The target was a DUF35 domain-containing protein from Micromonosporaceae, possibly a single domain of it. Its site was a face of β-strands carrying aromatic, aliphatic and charged side chains, bordered by helices and loops.

Target sequence: MDAGRVWRLYHRGELVGEIDEQSHDFPWTYGRFRPLPGFEPLRPLFVARSAALDADDDETMIRIGDEIRAAVTMTHPDGRPVAEFLLSIEDDEAGFRWHDEPFEDG

The binder was a nanobody of 124 residues, starting as: QVQLQESGGGLVQPGGSLRLSCAASGFTLGPYEISWVRQAPGEGREWVSDILIYVGLIFYADSVKGRFTIARDNVKNTLYLLMDSLKSDDTAVYYCARTKTYLFWRNREENMHWGQGTQVTVSS

Backbone model:
Amino acid sequence: MDAGRVWRLYHRGELVGEIDEQSHDFPWTYGRFRPLPGFEPLRPLFVARSAALDADDDETMIRIGDEIRAAVTMTHPDGRPVAEFLLSIEDDEAGFRWHDEPFEDG
Amino acid sequence: QVQLQESGGGLVQPGGSLRLSCAASGFTLGPYEISWVRQAPGEGREWVSDILIYVGLIFYADSVKGRFTIARDNVKNTLYLLMDSLKSDDTAVYYCARTKTYLFWRNREENMHWGQGTQVTVSS
């Protein structure tokens, strides 16, 4: 039962948004996004990534995804840091994938 | 043209191991999300693992963590799924697929290139 689970986003240590977990469709977790004022400088990155997706521009979509991962950290509902993630936010909806262990060298 | 070809499936006893291969042509593996997806008889598709080499991420479904490992050979432009400790629940046709990163509620099928699949059967 994951009702009431809240994932938190930080930028440079400041809480900038929260995601109320709603559902899962592996590999994605989905929820309602609630921004705080500190999110507004980040919003253009998410808008630009959505635009790249709409334009079928895979390289730009991936590059902006890296920029988001560099700018944002996430915590689990219990406060543990998320080690690795991919995150998308469109309007008040969020979707993300996460992994608690470091990536293997590939 | 973009092509993916799976191989390495077969019949194996519970507890056994298999290595699946996904040979890619028409693109390099690095800039895309490459997934292993399986479909058991009468069931929907289940994503097993993904590799997004360009951003350095590898994901595994909880049902296969610790038992399955993705590996790749850039010289051969080939992705592998190393499957250990196989169980009857792992019986399925396994596909590799190229897809867009960050698709949530968009029509994924327009952006996917699928291989033809390879059958894995785990039976005593």

All structures and binding changes here were computed predictions, not measurements. Numbering runs sequentially along each chain, not by an antibody scheme. Every change was made in the binder, and each mutant was compared with the running best.

The first mutant combined Y102S and F104Y in CDR3. Y102 had rested on target R49, M61, G65 and L86, and F104 on target W28, Y30, S88 and G95. This variant was predicted to bind about as before. Serine made only glancing contact, while Y104 hydrogen-bonded to target E90, perhaps compensating.

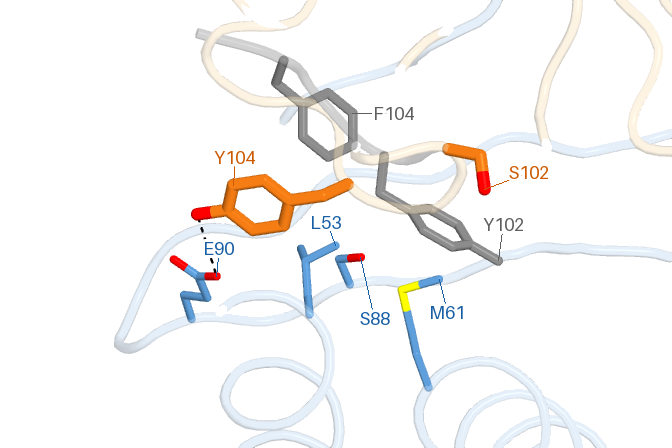
F104Y and Y102S, with old side chains gray, new ones orange, and target L53, M61, S88 and E90 blue. Throughout, dashed lines are the polar contacts of just the one model drawn; a bond that most other predictions lack is treated as absent in the text.

K100S and L103E replaced two CDR3 residues lying against target L53; the lysine also formed salt bridges with target D56 and D58. With both in place, predicted binding fell. No reliable pose emerged, but making the loop more negative beside acidic residues was plausibly unfavorable.

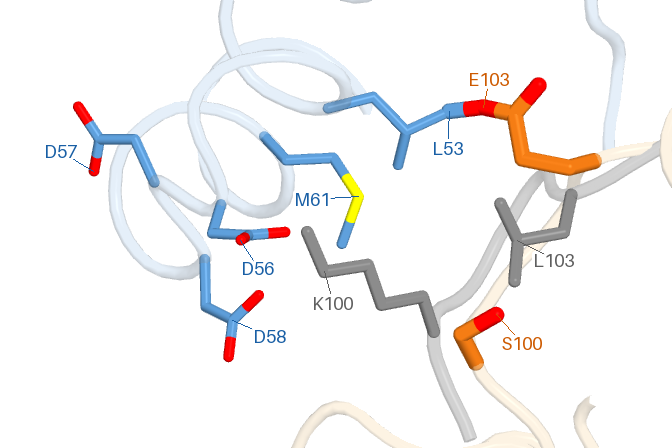
K100S and L103E beside target L53, D56 and D58.

I58V shortened a CDR2 residue touching target F103, while Y102W enlarged the ring against target M61 and L86. I'd call the pair a predicted loser for binding. The binder's placement was uncertain, so contacts could not explain the loss.

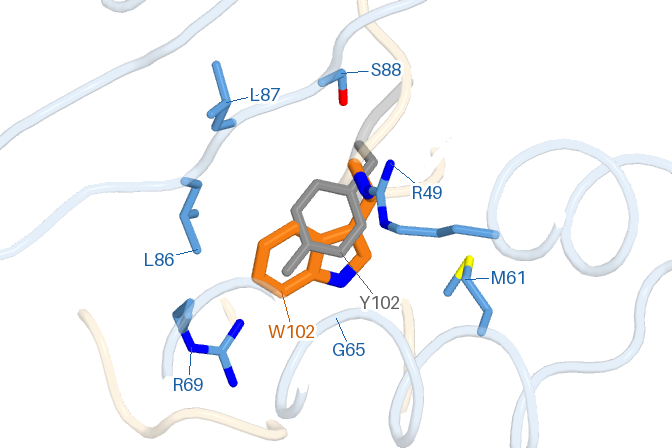
Y102W among target R49, M61, G65 and L86.

T101P altered a CDR3 threonine that only grazed target M61 and L86. The modelled interface bound about equally well. Proline settled against target M61, but binder K100 lost its bridge to target D58, possibly an even trade.

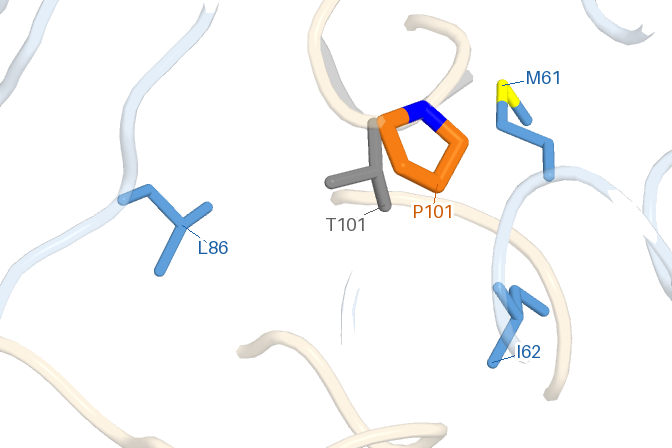
T101P near target M61, I62 and L86.

F59P removed a CDR2 ring from target R97 and W98, and L103A trimmed a contact with target L53. With these in place, predicted binding stayed level. P59 met target H99 and A103 still reached target L53, suggesting that neither large side chain was essential.

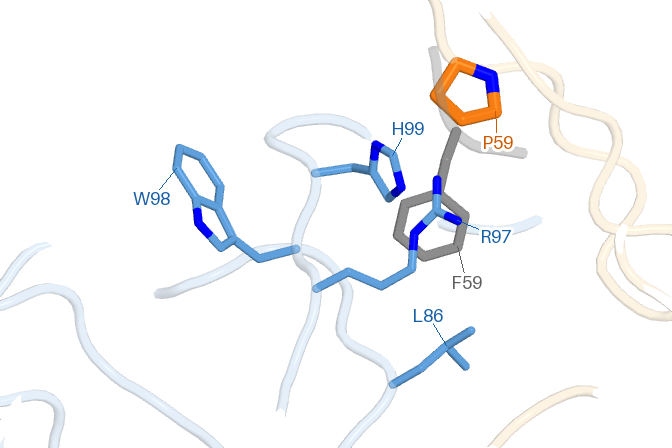
F59P beside target R97, W98 and H99.

F59Q made that same contact with target R97 and W98 polar, while R108M replaced a CDR3 arginine brushing target W28. I'd expect this mutant to bind worse. Without a dependable pose, neither change could be singled out.

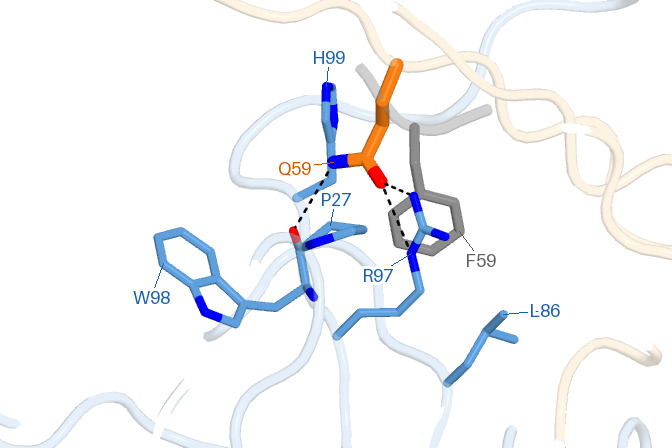
F59Q near target P27, R97 and W98.

V55I enlarged a CDR2 valine skimming target D66, R69 and L86, and R108E reversed the charge near target W28. The variant bound worse in the prediction. Its pose was unresolved, leaving the cause open.

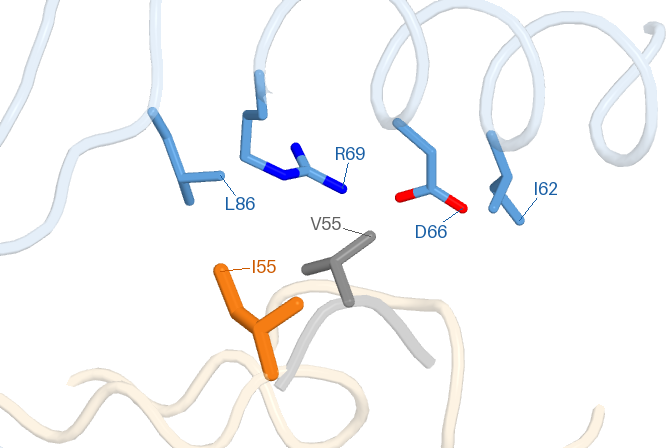
V55I beside target D66, R69 and L86.

Y54R replaced a CDR2 tyrosine lying on target I62. With arginine in place, computed binding stayed level. It kept that contact and added a salt bridge to target D66, which may only have repaid the loss of the ring.

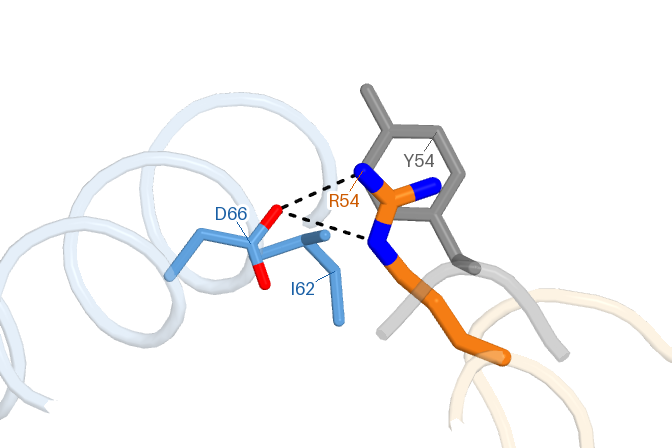
Y54R with target I62 and D66.

L52I and L57S changed two CDR2 leucines, still on the starting design. Both had touched target L86, and L57 also target E84 and F103. I'd call this pair a large predicted winner, and it became the running best. I52 reached target W28, L86 and R97, while S57 hydrogen-bonded to target R97 and H99, including a backbone bond to the arginine. Binder E33 gained a hydrogen bond to target W28. The smaller serine and reshaped isoleucine probably let CDR2 sit closer to the strands, though their contributions were not separated.

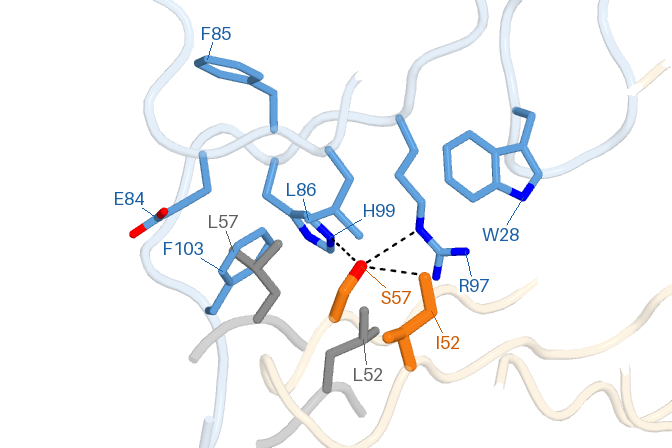
L57S and L52I among target W28, L86, R97, H99 and F103.

V55S and S57V came next. V55 now lay on target L86 and F103, and S57 held its bonds to target R97 and H99. For this variant, the modelled interface bound far worse. S55 found no stable partner, and V57 kept only the contact with target F103. Losing nonpolar packing and hydrogen bonds together likely explained the drop.

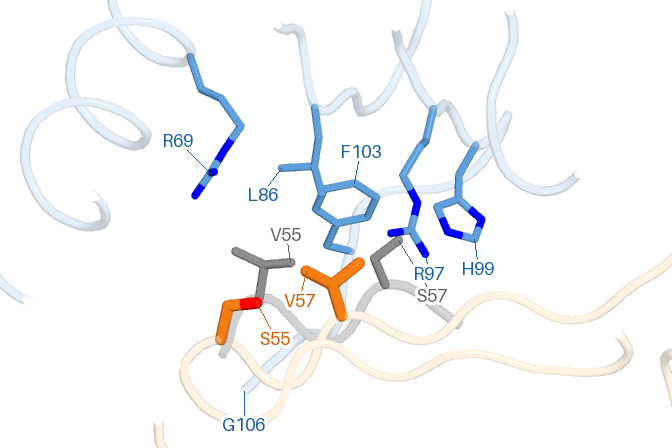
S57V and V55S near target L86, R97, H99 and F103.

D50T replaced a CDR2 aspartate that touched target P27 and paired with target R97. With threonine in place, predicted binding fell sharply. The proline contact survived, but the salt bridge vanished, as did binder S57's backbone bond to target R97 and binder E33's bond to target W28. The aspartate apparently held a wider polar network together.

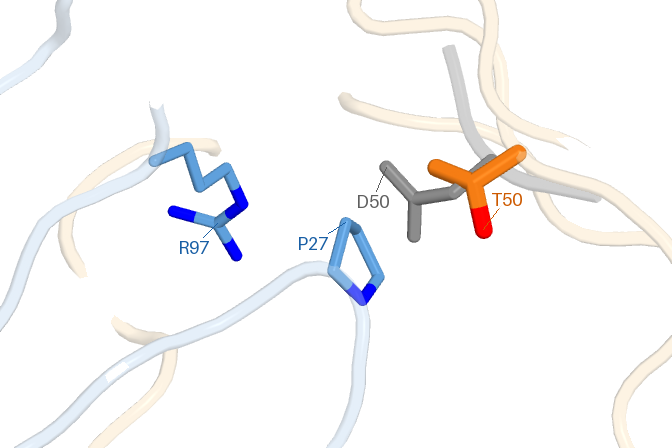
D50T with target P27 and R97.

I58S changed a residue at the fringe of target H99 and E104, and Y102N removed a ring from target W28, R49 and L86. I'd call this a predicted loser. S58 stayed peripheral, while N102 turned to target L53 and D54; its hydrogen bond to the latter perhaps failed to replace the ring's packing.

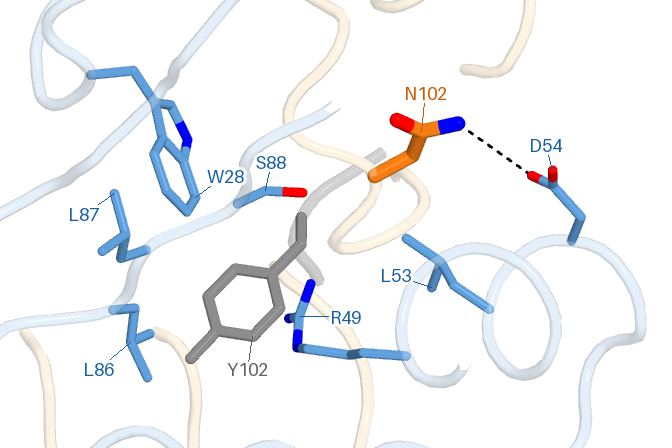
Y102N among target W28, R49, L53, D54 and L86.

F59L was paired with W105P in CDR3. F59 had covered target F26, P27, R97 and H99, and W105 target Y30, E93, A94 and G95. This variant was predicted to bind better and became the running best. L59 kept all but target F26, and P105 touched only target Y30. However, binder L103 gained a backbone hydrogen bond to target Y30, and binder Y102 reached target L87 and S88. Together the smaller residues may have let CDR3 settle more closely.

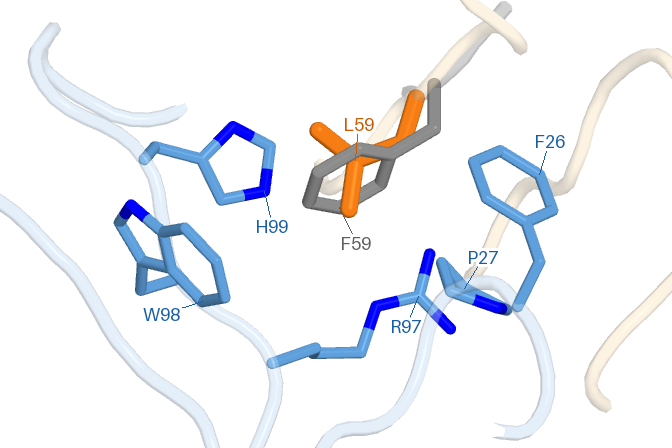
F59L beside target F26, P27, R97 and H99.

T101P was then tried on this background, where the threonine lay against target W28. With proline in place, predicted binding rose, and the change was carried forward. Proline itself hardly touched the target, but binder Y102 gained a backbone hydrogen bond to target S88, and binder Y54 met target M61. It probably acted through loop shape, which would explain why its value depended on the surrounding residues.

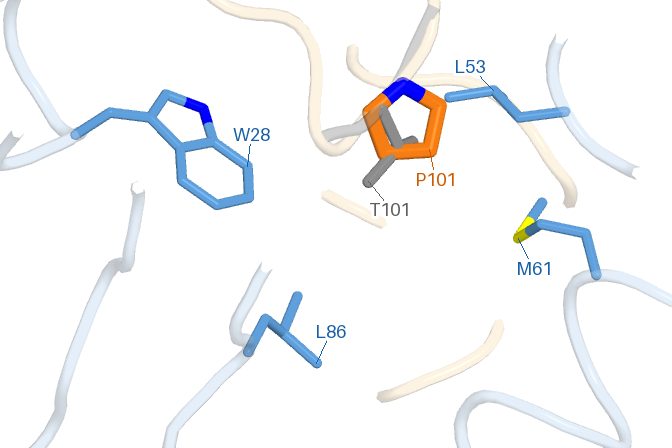
T101P near target W28, L53 and M61.

P31L replaced a CDR1 proline resting on target D58. I'd call it neutral for predicted binding, and it was not kept. Leucine found no additional partner, and the loss of binder Y102's backbone bond to target S88 had little apparent cost.

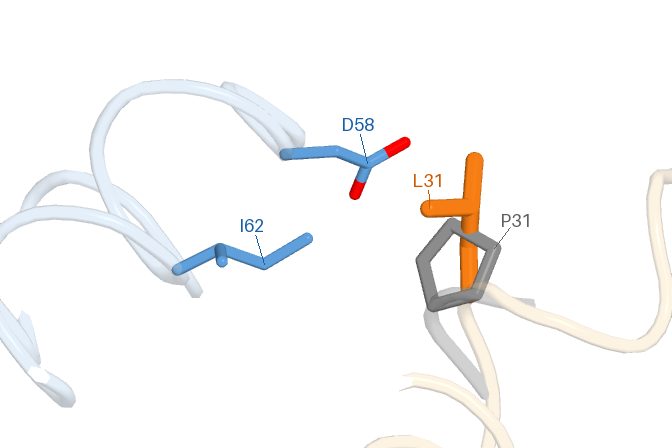
P31L with target D58 and I62.

G56N altered a CDR2 glycine grazing target F103 and E104, while Y102L replaced the ring nestled among target W28, R49, M61 and L86 to S88. The computed interface bound worse. N56 hydrogen-bonded to the backbone of target E104, but L102 lost target M61 and the bond to target S88, and binder R108 lost its bridge to target D25. Those losses seemingly outweighed the gain.

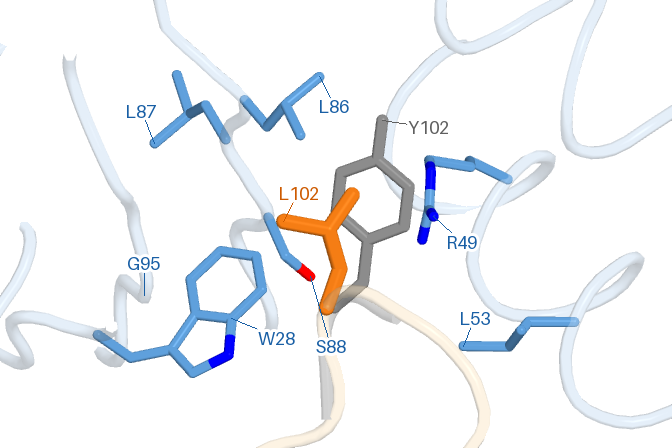
Y102L among target W28, R49, L86 and S88.

F104V shrank a ring spanning target Y30, S88, E90, E93 and A94, and R108M neutralized the arginine on target D25 and W28. With both in place, predicted binding fell steeply. Valine no longer reached target S88 or E90, and methionine kept target W28 without the salt bridge. Either loss could have mattered.

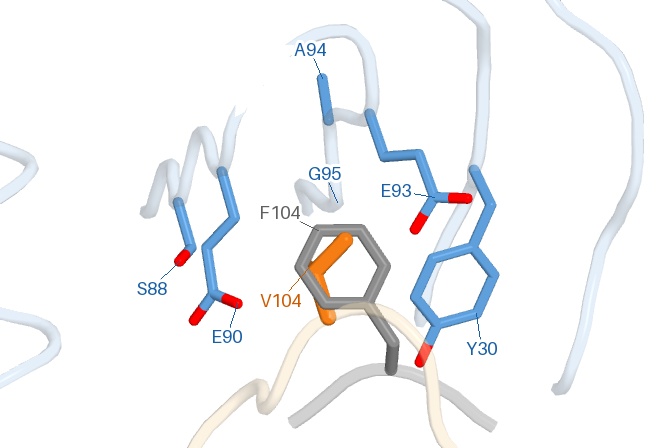
F104V beside target Y30, S88, E90 and E93.

L59Y enlarged the leucine on target P27, R97 and H99, and P101E replaced the proline skirting target W28, L53 and M61. I'd call the pair a predicted loser. Y59 hydrogen-bonded to the backbone of target W98 and E101 bridged to target R49, yet binder Y102 lost target W28 and R49. The new bonds may have come at the expense of CDR3's fit.

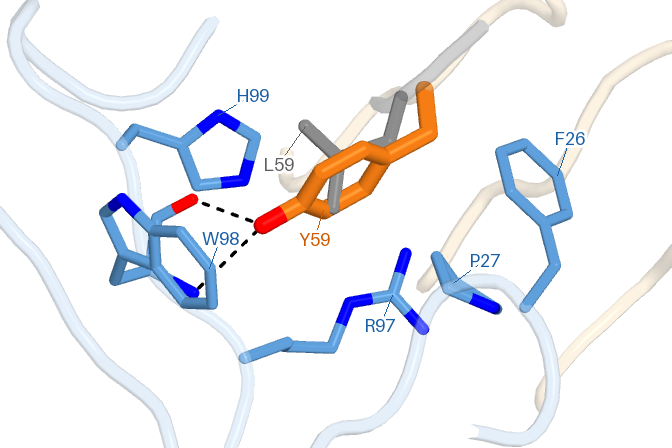
L59Y near target P27, R97, W98 and H99.

F104R and P105Y changed two residues lying on target Y30, the phenylalanine also covering target S88, E90, E93 and A94. This variant was expected to bind worse. R104 formed salt bridges with target D54 and E90, while Y105 scarcely reached target Y30. Charge pairing apparently did not make up for the lost packing.

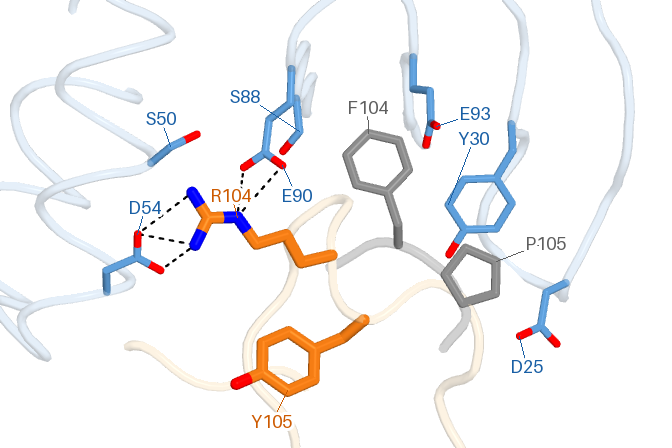
F104R and P105Y among target Y30, D54, E90 and E93.

The best design overall carried L52I, L57S, F59L, T101P and W105P, and was predicted to bind far better than the start.

Final sequence: QVQLQESGGGLVQPGGSLRLSCAASGFTLGPYEISWVRQAPGEGREWVSDIIIYVGSILYADSVKGRFTIARDNVKNTLYLLMDSLKSDDTAVYYCARTKPYLFPRNREENMHWGQGTQVTVSS

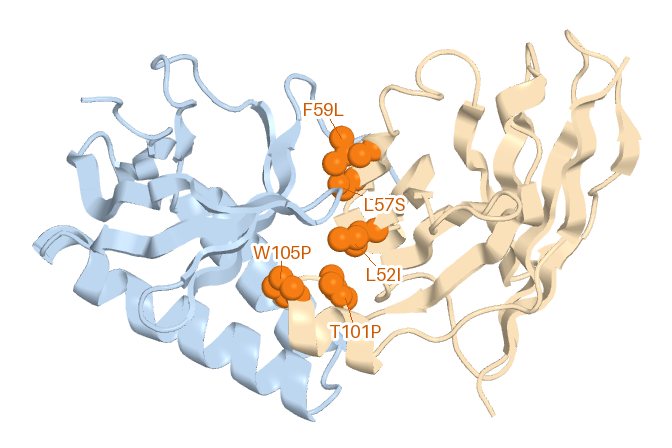
The final complex, with the target pale blue, the binder pale orange and the side chains that differ from the start as orange spheres.

The predictions favored a binder that surrounded target R97 with acidic E33 and D50 and a small, hydrogen-bonding S57, flanked by aliphatic I52, V55 and L59. Of these, only D50 was tested alone. In CDR3 they favored aromatic Y102 and F104 against the strands, prolines at 101 and 105, and positive K100 and R108 facing target D56 and D25. Binder positions 31 and 54 each tolerated the one replacement tried.

The clearest thing to avoid was removing the charge at binder position 50. Paired changes also argued against losing the binder's S57 bonds, its positive charges at 100 and 108, or its rings at 102 and 104 once CDR2 had been reshaped. Extra salt bridges brought no predicted benefit when existing packing was given up for them.